Editing a minibinder against an Inhella acetyltransferase

The target is [ribosomal protein bS18]-alanine N-acetyltransferase from Inhella. Its site spans helices, strands and loops, and mixes aromatic, aliphatic and charged side chains.

Target sequence: MGAVLRHHLERIDIGVEDLDELMGIEQAAYSHPWSRGNFIDSISAGHLLWGLREPLSGELLAYCVLQRVLDEAHLLNITVARAHWGRGLASELLRALHEHQRRSGARQMWLEVRVSNARAQLLYEHLGYREVGRRKGYYPALQGEREDARVMRLDLEPLP

Starting binder, 63 residues: MESEREAALELYKRYYDLFVRAFGEEDPEELKEFIESGEYEEIREYLLDFFYELRRKLGMYRP

Backbone model:
């Protein structure tokens, strides 16, 4: 793709009616994807599930899942369909999510990320996350192996 | 303190079915009792640890 102009995308709340399309993206993106049941459980538990759709086609391009526990906001999933990487979609979702959570009283964003996922780590660092720990063997990996996670945090302090 | 305890109880109620699926019935009942009687900072840390274990048991962590 040559030069690509940024589009104004439609942000939606993900419901059960979106899961067939979402699962296609999820299964293509990961060696150990979430199950459909995980997404159903997230919806039922009141997790925040947002997606971005292409305005004309309606195609689902990206989505995220956030769990709020007291004053902490935990990013549980952030996924961009591979064909749409390089468009700033994850950053757009996360900045909206951070502002929404800050206004709702969350004090911190938290996430885990595979140590091998350099692309995601760079994104989080550019958004202001910093490493605050590691979890040994947190993630499943191929052939029964395990992979460490970086634990990262972003402070969401109210403005004066 | 009372509003923070109320928030913790609301989370407990909302996640009750998931807690039972992941941990059985005894642990969620003990969590409820702890929320009702404990200091808020102890409730907060215990609840965060409980949710961490919930996510691990259900596979609900960033893939």
């Amino acid at each position: 793709m040559g030069a690509v102009l940024r589009h104004h995308l439609e942000r939606i709340d993900i419901g059960v009616e979106d899961l067939d399309e979402l699962m296609g993206i999820e299964q293509a993106a990961y060696s150990h994807p979430w199950s459909r049941g995980n997404f159903i459980d997230s919806i039922s538990a009141g997790h925040l599930l947002w997606g971005l759709r292409e305005p004309l086609s309606g195609e689902l391009l990206a989505y995220c899942v956030l769990q709020r526990v007291l004053d902490e906001a935990h990013l549980l999933n952030i996924t961009v369909a591979r064909a749409h990487w390089g468009r700033g979609l994850a950053s757009e979702l996360l900045r909206a999510l951070h502002e929404h959570q800050r206004r709702s009283g969350a004090r911190q964003m938290w996430l885990e990320v595979r140590v091998s996922n350099a692309r995601a780590q760079l994104l989080y660092e550019h958004l202001g996350y910093r490493e605050v720990g590691r979890r040994k063997g947190y993630y499943p990996a191929l052939q029964g192996e395990r992979e460490d996670a970086r634990v990262m945090r972003l402070d969401l302090e109210p403005l004066p | 303190m009372e509003s923070e305890r109320e928030a913790a109880l609301e989370l407990y109620k909302r996640y009750y079915d998931l807690f039972v699926r992941a941990f059985g019935e005894e642990d969620p009942e003990e969590l409820k009792e702890f929320i009702e009687s404990g200091e808020y900072e102890e409730i907060r840390e215990y609840l965060l640890d409980f949710f961490y274990e919930l996510r691990r048991k259900l596979g609900m962590y960033r893939p």

All structures and outcomes here come from computational prediction, not from experiment. Each mutant is made from the running best, initially the starting binder, and compared with it. Edits always refer to the binder.

Mutant 1. Problem: Leu18 in helix 1 rests against target Asp41, while Arg55 in helix 3 hydrogen-bonds to target Gln67 and touches Leu76. Does L18R/R55S leave predicted binding unchanged? Solution: No, it falls sharply. No reliable pose emerges, so the new contacts are unknown, but serine may be too short to replace arginine.

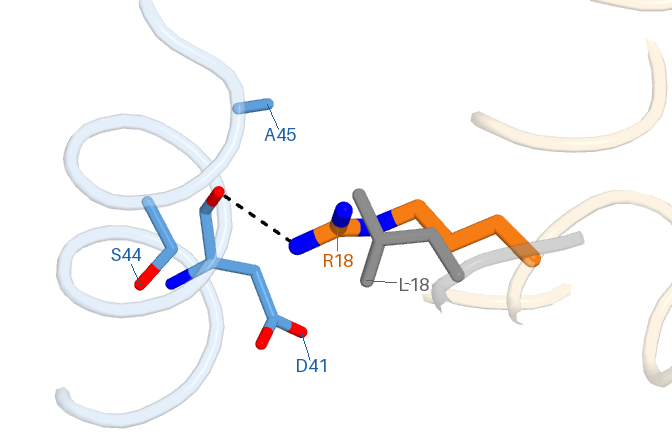
L18R near target Asp41, Ser44 and Ala45, with the old side chain gray, the new one orange and target residues blue. Here and below, any dashes link polar atoms that lie close in one sampled model; the text counts only contacts that most of the models share.

Mutant 2. Problem: Binder Leu18 meets target Asp41, and Tyr52 in helix 3 lies against target Arg135 and Tyr138. Does L18N/Y52D improve complementarity? Solution: No, predicted binding worsens greatly. The binder cannot be placed with confidence, perhaps because both edits trade packing surface for small polar groups.

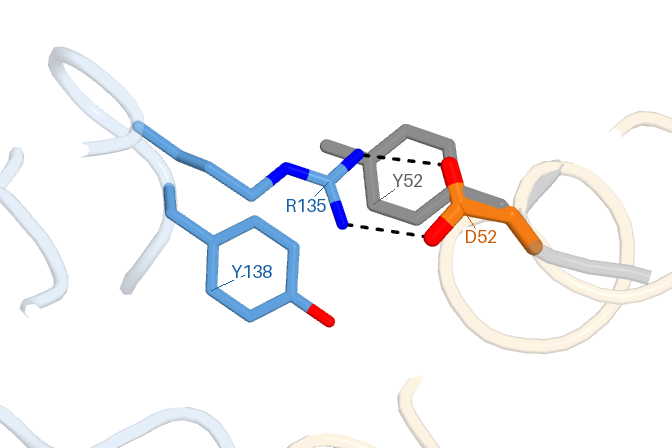
Y52D beside target Arg135 and Tyr138.

Mutant 3. Problem: Arg56 in helix 3 touches target Tyr138 and sits near the like-charged Arg146. Arg62, in the binder's tail loop, hydrogen-bonds to target Leu76, Ile78, Tyr124 and Tyr139. How does R56Y/R62A fare against the running best? Solution: It is predicted to fare better, and both edits carry forward. Tyr56 still touches target Tyr138 and now hydrogen-bonds to Arg146. Ala62 keeps only the backbone bonds to target Leu76 and Tyr139, and binder Arg55 gains contact with target His74. Relief of charge repulsion plausibly helps, though neither edit is tested alone.

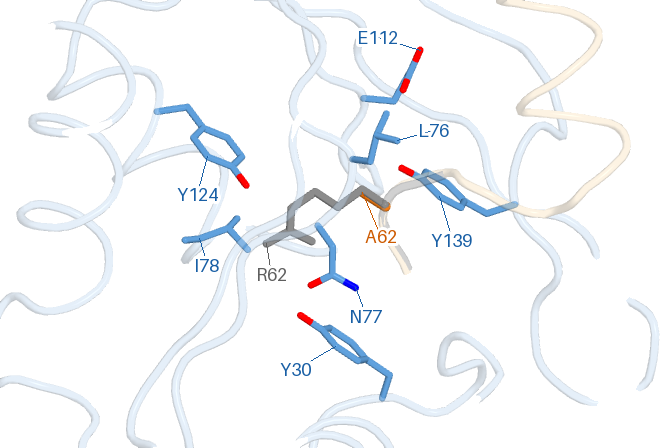
R62A among target Leu76, Ile78, Tyr124 and Tyr139.

Mutant 4. Problem: Tyr15 in helix 1 contacts target Ala45 and hydrogen-bonds to His47 and Gln67; Tyr40 in helix 3 grazes target Leu70. Should Y15F/Y40P bind worse than the running best? Solution: Yes, the prediction is far worse. Phe15 still meets target Ala45 and His47 but lacks the hydrogen bonds, and Pro40 makes no lasting contact. Binder Phe51 gains contact with target Gln67. The missing hydroxyl, a helix disturbed by proline, or both could be responsible.

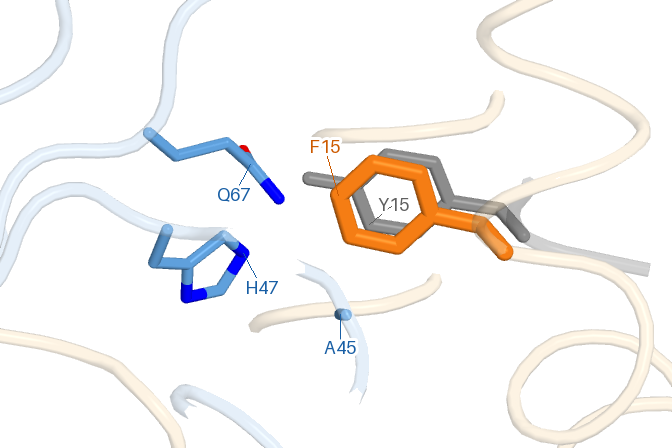
Y15F with target Ala45, His47 and Gln67.

Mutant 5. Problem: Ala7 in helix 1 brushes target Leu70, against which Leu47 in helix 3 packs. Does A7F/L47I leave binding unchanged? Solution: No, predicted binding goes down. Both new side chains meet target Leu70, and binder Arg55 adds packing against target Gln67, so the contacts do not explain the loss.

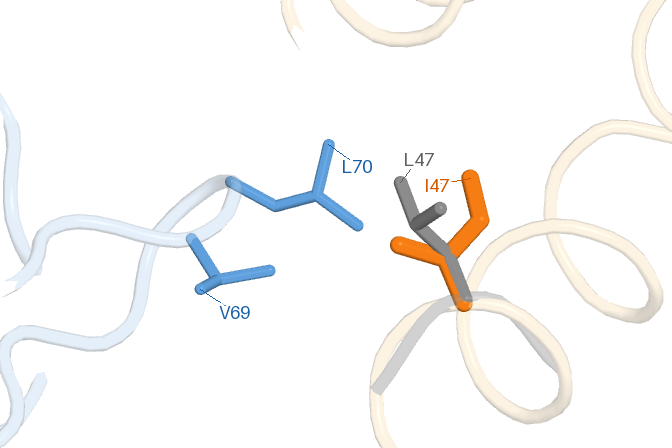
L47I next to target Val69 and Leu70.

Mutant 6. Problem: Ala8 in helix 1 skims target Leu70, and Gly59 in the tail lightly touches target Trp34 and Asn38. Does A8F/G59V improve the fit? Solution: No, modelled binding is much weaker, with no dependable pose. Phenylalanine may crowd its neighbors, or the tail may need glycine's flexibility.

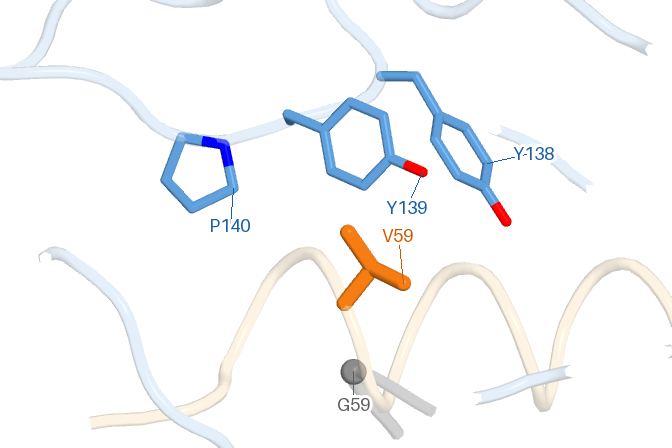
G59V with target Tyr138, Tyr139 and Pro140.

Mutant 7. Problem: In helix 3, Arg55 hydrogen-bonds to target Gln67 and lies against His74 and Leu76, while the Leu58 backbone bonds to target Asn38. How does R55W/L58I compare with the running best? Solution: It is predicted to fare far worse. The new residues keep those contacts, but binder Tyr52 loses target Tyr138. A bulky ring or a beta-branched side chain may shift the end of the helix.

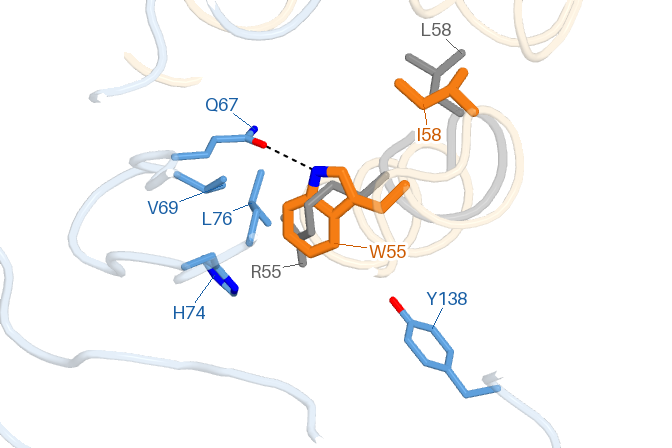
R55W/L58I with target Gln67, His74, Leu76 and Tyr138.

Mutant 8. Problem: Binder Leu47 touches target Leu70, and the backbone of binder Ala62 bonds to target Leu76 and Tyr139. Is L47T/A62D expected to bind worse? Solution: Yes, by a wide margin. Thr47 still reaches target Leu70 and binder Arg55 adds packing against target Gln67, but Asp62 loses the Tyr139 bond. A carboxylate may be unwelcome near target Glu112, and threonine offers less nonpolar surface than leucine.

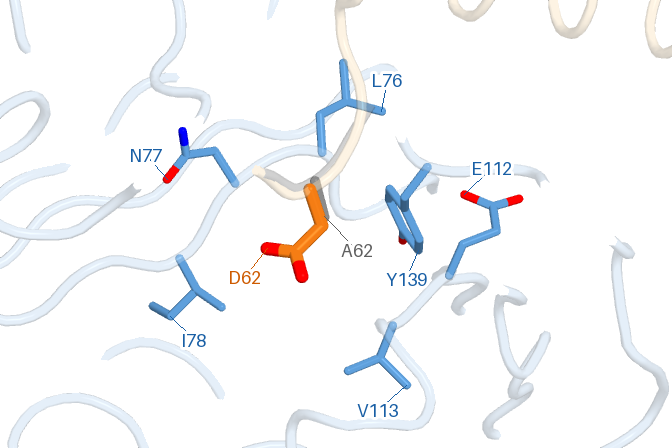
A62D among target Leu76, Glu112 and Tyr139.

Mutant 9. Problem: In helix 1, Leu11 covers target Val69 and Leu70, and Arg21 forms a salt bridge with target Asp41. Binder Tyr52 meets target Arg135 and Tyr138. Does L11F/R21N/Y52E leave binding as it is? Solution: No, computed binding drops steeply. Phe11 adds contact with target Arg68 and Glu52 pairs with target Arg135, but the Asp41 bridge and position 52's contact with Tyr138 disappear. Those losses probably outweigh the gains.

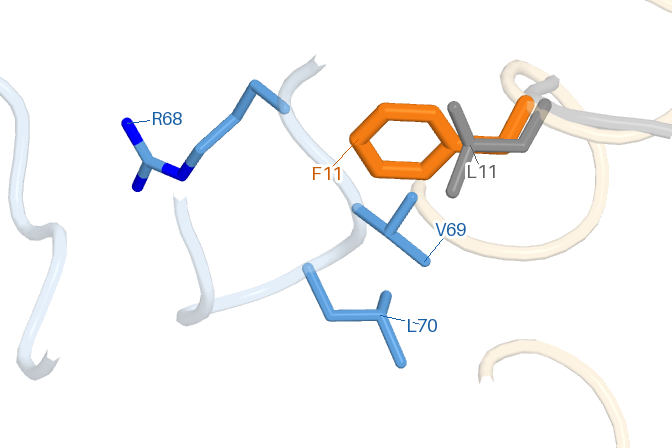
L11F beside target Arg68, Val69 and Leu70.

Mutant 10. Problem: Arg14 in helix 1 rests on target Ala45. In helix 3, Tyr40 grazes target Leu70 and Phe51 covers target Val69. Does R14H/Y40F/F51L improve complementarity? Solution: No, predicted binding is far weaker. Reduced cover over Val69 is one possibility, but without a trustworthy pose the cause stays open.

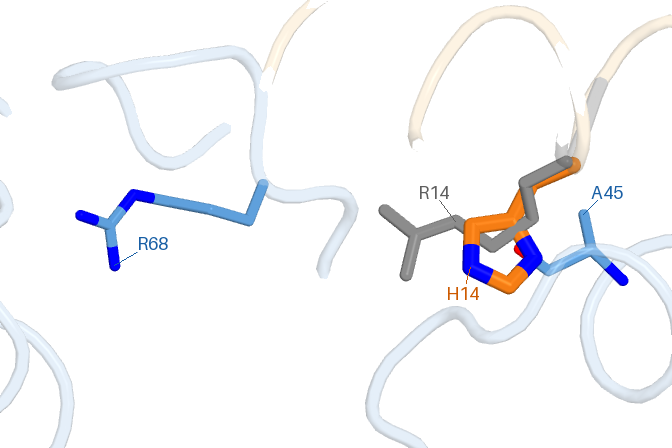
R14H near target Ala45 and Arg68.

Mutant 11. Problem: Binder Ala8 brushes target Leu70, and Leu54 in helix 3 has no stable contact. Tyr61 in the tail bonds through its backbone to target Trp34 and touches Tyr138, Tyr139 and Pro140. How does A8S/L54M/Y61I fare? Solution: It is predicted to fare better and becomes the running best. Ser8 skims target Leu70, Met54 just reaches target Gln67, and Ile61 keeps its predecessor's partners except Pro140. Binder Arg14 loosens from target Ala45. These contacts offer no clear reason for the gain.

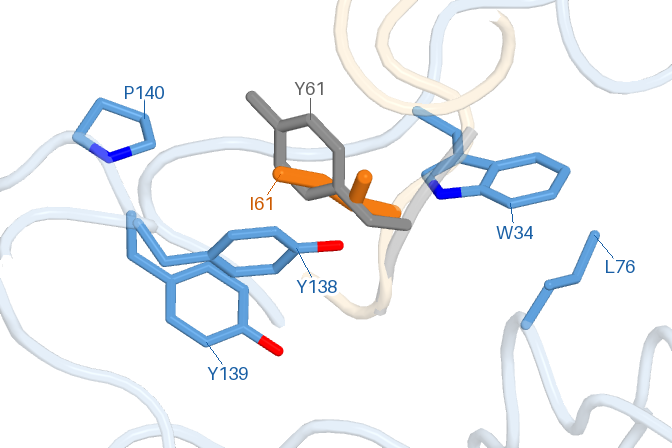
Y61I with target Trp34, Tyr138, Tyr139 and Pro140.

Mutant 12. Problem: In helix 1, Glu4 grazes target Leu70 and Leu9 has no regular target partner. The binder's terminal Pro63 nestles against target Tyr30, Trp34 and Asn77. Should E4N/L9R/P63Q bind worse than the running best? Solution: Yes, far worse in the prediction. Asn4 and Arg9 add no contacts. Gln63 keeps the packing and hydrogen-bonds to target Glu26, His32, Leu76 and Ile78, while binder Ala62 meets target Glu112 and loses its backbone bond to Leu76. The tail may be rearranging unfavorably.

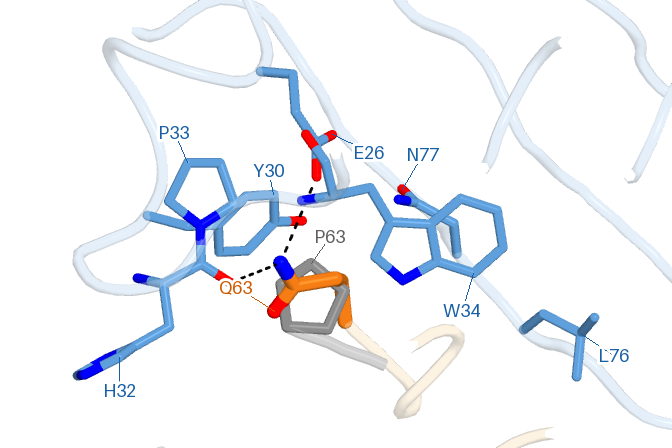
P63Q among target Glu26, Tyr30, His32 and Trp34.

Mutant 13. Problem: Binder Arg14 skims target Ala45. In helix 3, Arg44 touches target Leu70 and forms salt bridges with Asp71 and Glu72, while binder Arg55 engages target Gln67 and Leu76. Does R14D/R44M/R55F leave binding unchanged? Solution: No, predicted binding falls greatly, and the pose is uncertain. Removing positive charge opposite acidic target residues is a likely contributor.

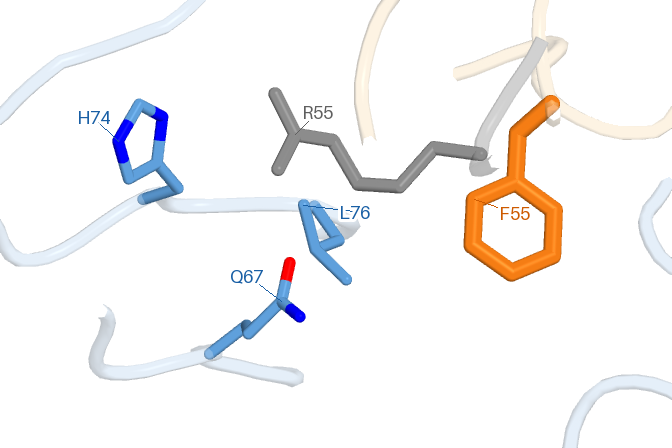
R55F, overlaid on the earlier design's pose, with target Gln67, His74 and Leu76.

Mutant 14. Problem: Met1, at the binder's start, makes no persistent contact; binder Tyr52 lies against target Arg135 and Tyr138. Does M1S/Y52R improve the fit? Solution: No, modelled binding worsens. Ser1 remains unengaged. Arg52 touches target Arg135 but not Tyr138, and binder Tyr15 loses its hydrogen bond to target Gln67. Repulsion may contribute, but mutants with acids at position 52 also lose, suggesting that the ring itself matters.

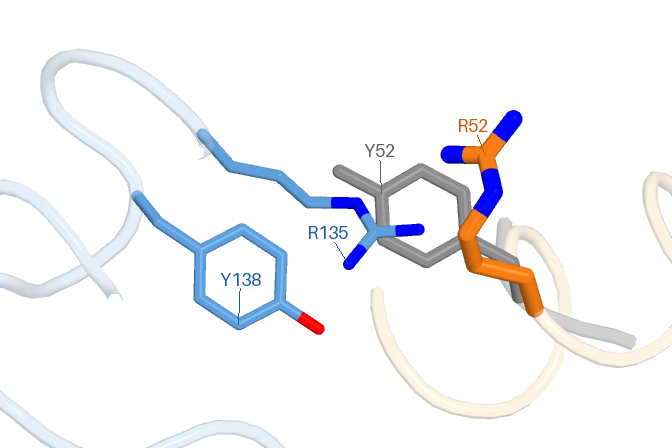
Y52R beside target Arg135 and Tyr138.

Mutant 15. Problem: Binder Arg14 brushes target Ala45, and binder Pro63 meets target Tyr30, Trp34 and Asn77. How does R14Q/P63Q fare against the running best? Solution: It is predicted to fare worse. Gln14 bonds to the backbone of target Ala45. Gln63 makes the same bonds as in mutant 12, and binder Ala62 again loses its bond to target Leu76. The repetition casts suspicion on P63Q without isolating it.

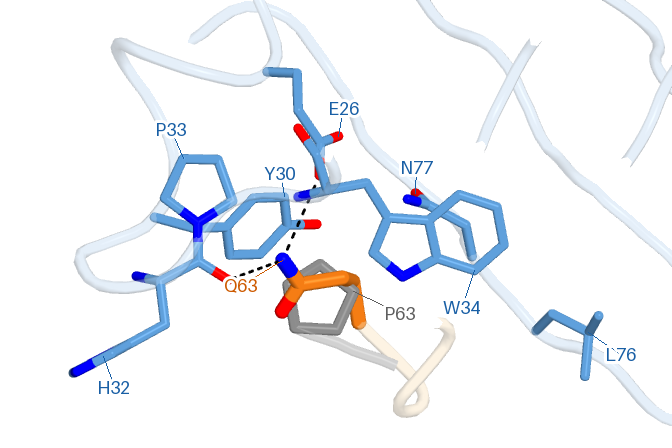
P63Q with target Glu26, Trp34, Leu76 and Asn77.

Mutant 16. Problem: Binder Met54 grazes target Gln67. In the tail, Met60 lies against target Trp34, Asn38 and Asp41, while Ile61 touches target Tyr138 and Tyr139 and bonds through its backbone to Trp34. Is M54Y/M60F/I61P expected to bind worse? Solution: Yes, much worse, with no convincing pose. Proline restricts the backbone and lacks an amide hydrogen, which could unsettle the tail; the new aromatic rings may also fit poorly.

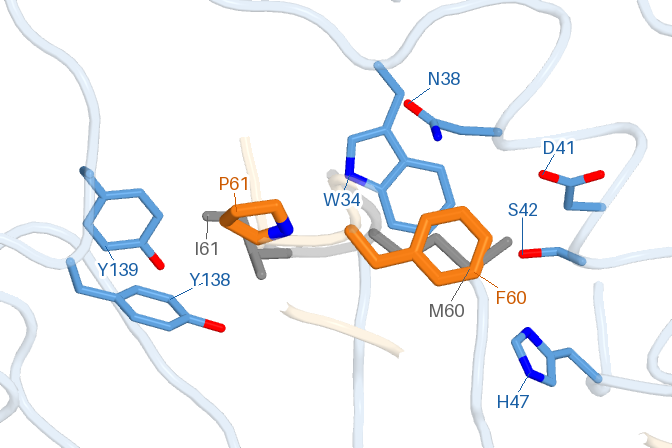
M60F/I61P with target Trp34, Asn38, Asp41, Tyr138 and Tyr139.

The overall best is mutant 11, carrying A8S/L54M/R56Y/Y61I/R62A. It is predicted to bind far better than the start, with a confidently modelled interface.

Final sequence: MESEREASLELYKRYYDLFVRAFGEEDPEELKEFIESGEYEEIREYLLDFFYEMRYKLGMIAP

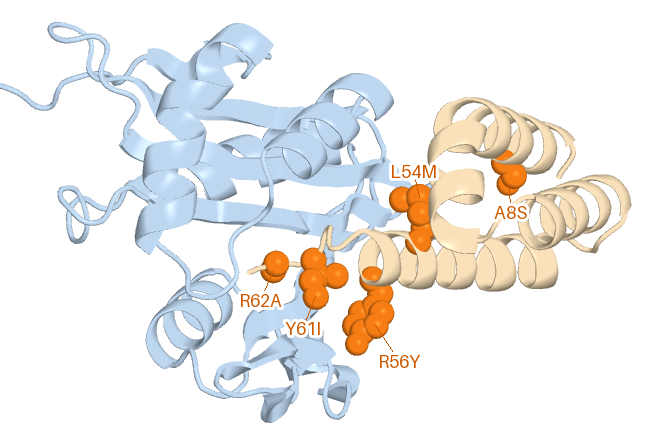
The final complex, with the target pale blue, the binder pale orange and side chains that differ from the start as orange spheres.

The predictions favor a binder that covers target Val69 and Leu70 with nonpolar side chains, here Leu11, Leu47, Leu48 and Phe51. Polar partners surround this patch: binder Tyr15 bonds to target His47 and Gln67, binder Arg55 to Gln67, and binder Arg21 and Arg44 pair with the target's acids. Tyrosines at binder positions 52 and 56 appear to suit the surface formed by target Arg135, Tyr138 and Arg146.

In the tail, the favored arrangement has flexible Gly59, nonpolar Met60 and Ile61, small Ala62 and terminal Pro63, with backbone bonds to target Trp34, Leu76 and Tyr139. Because edits come in groups, advice on single positions is inference. Still, the predictions argue against charge at positions 52 and 62, positive charge at 56, replacing the arginines at 21, 44 and 55, new prolines, and extra hydrogen bonds won at the expense of the tail's existing backbone pairing.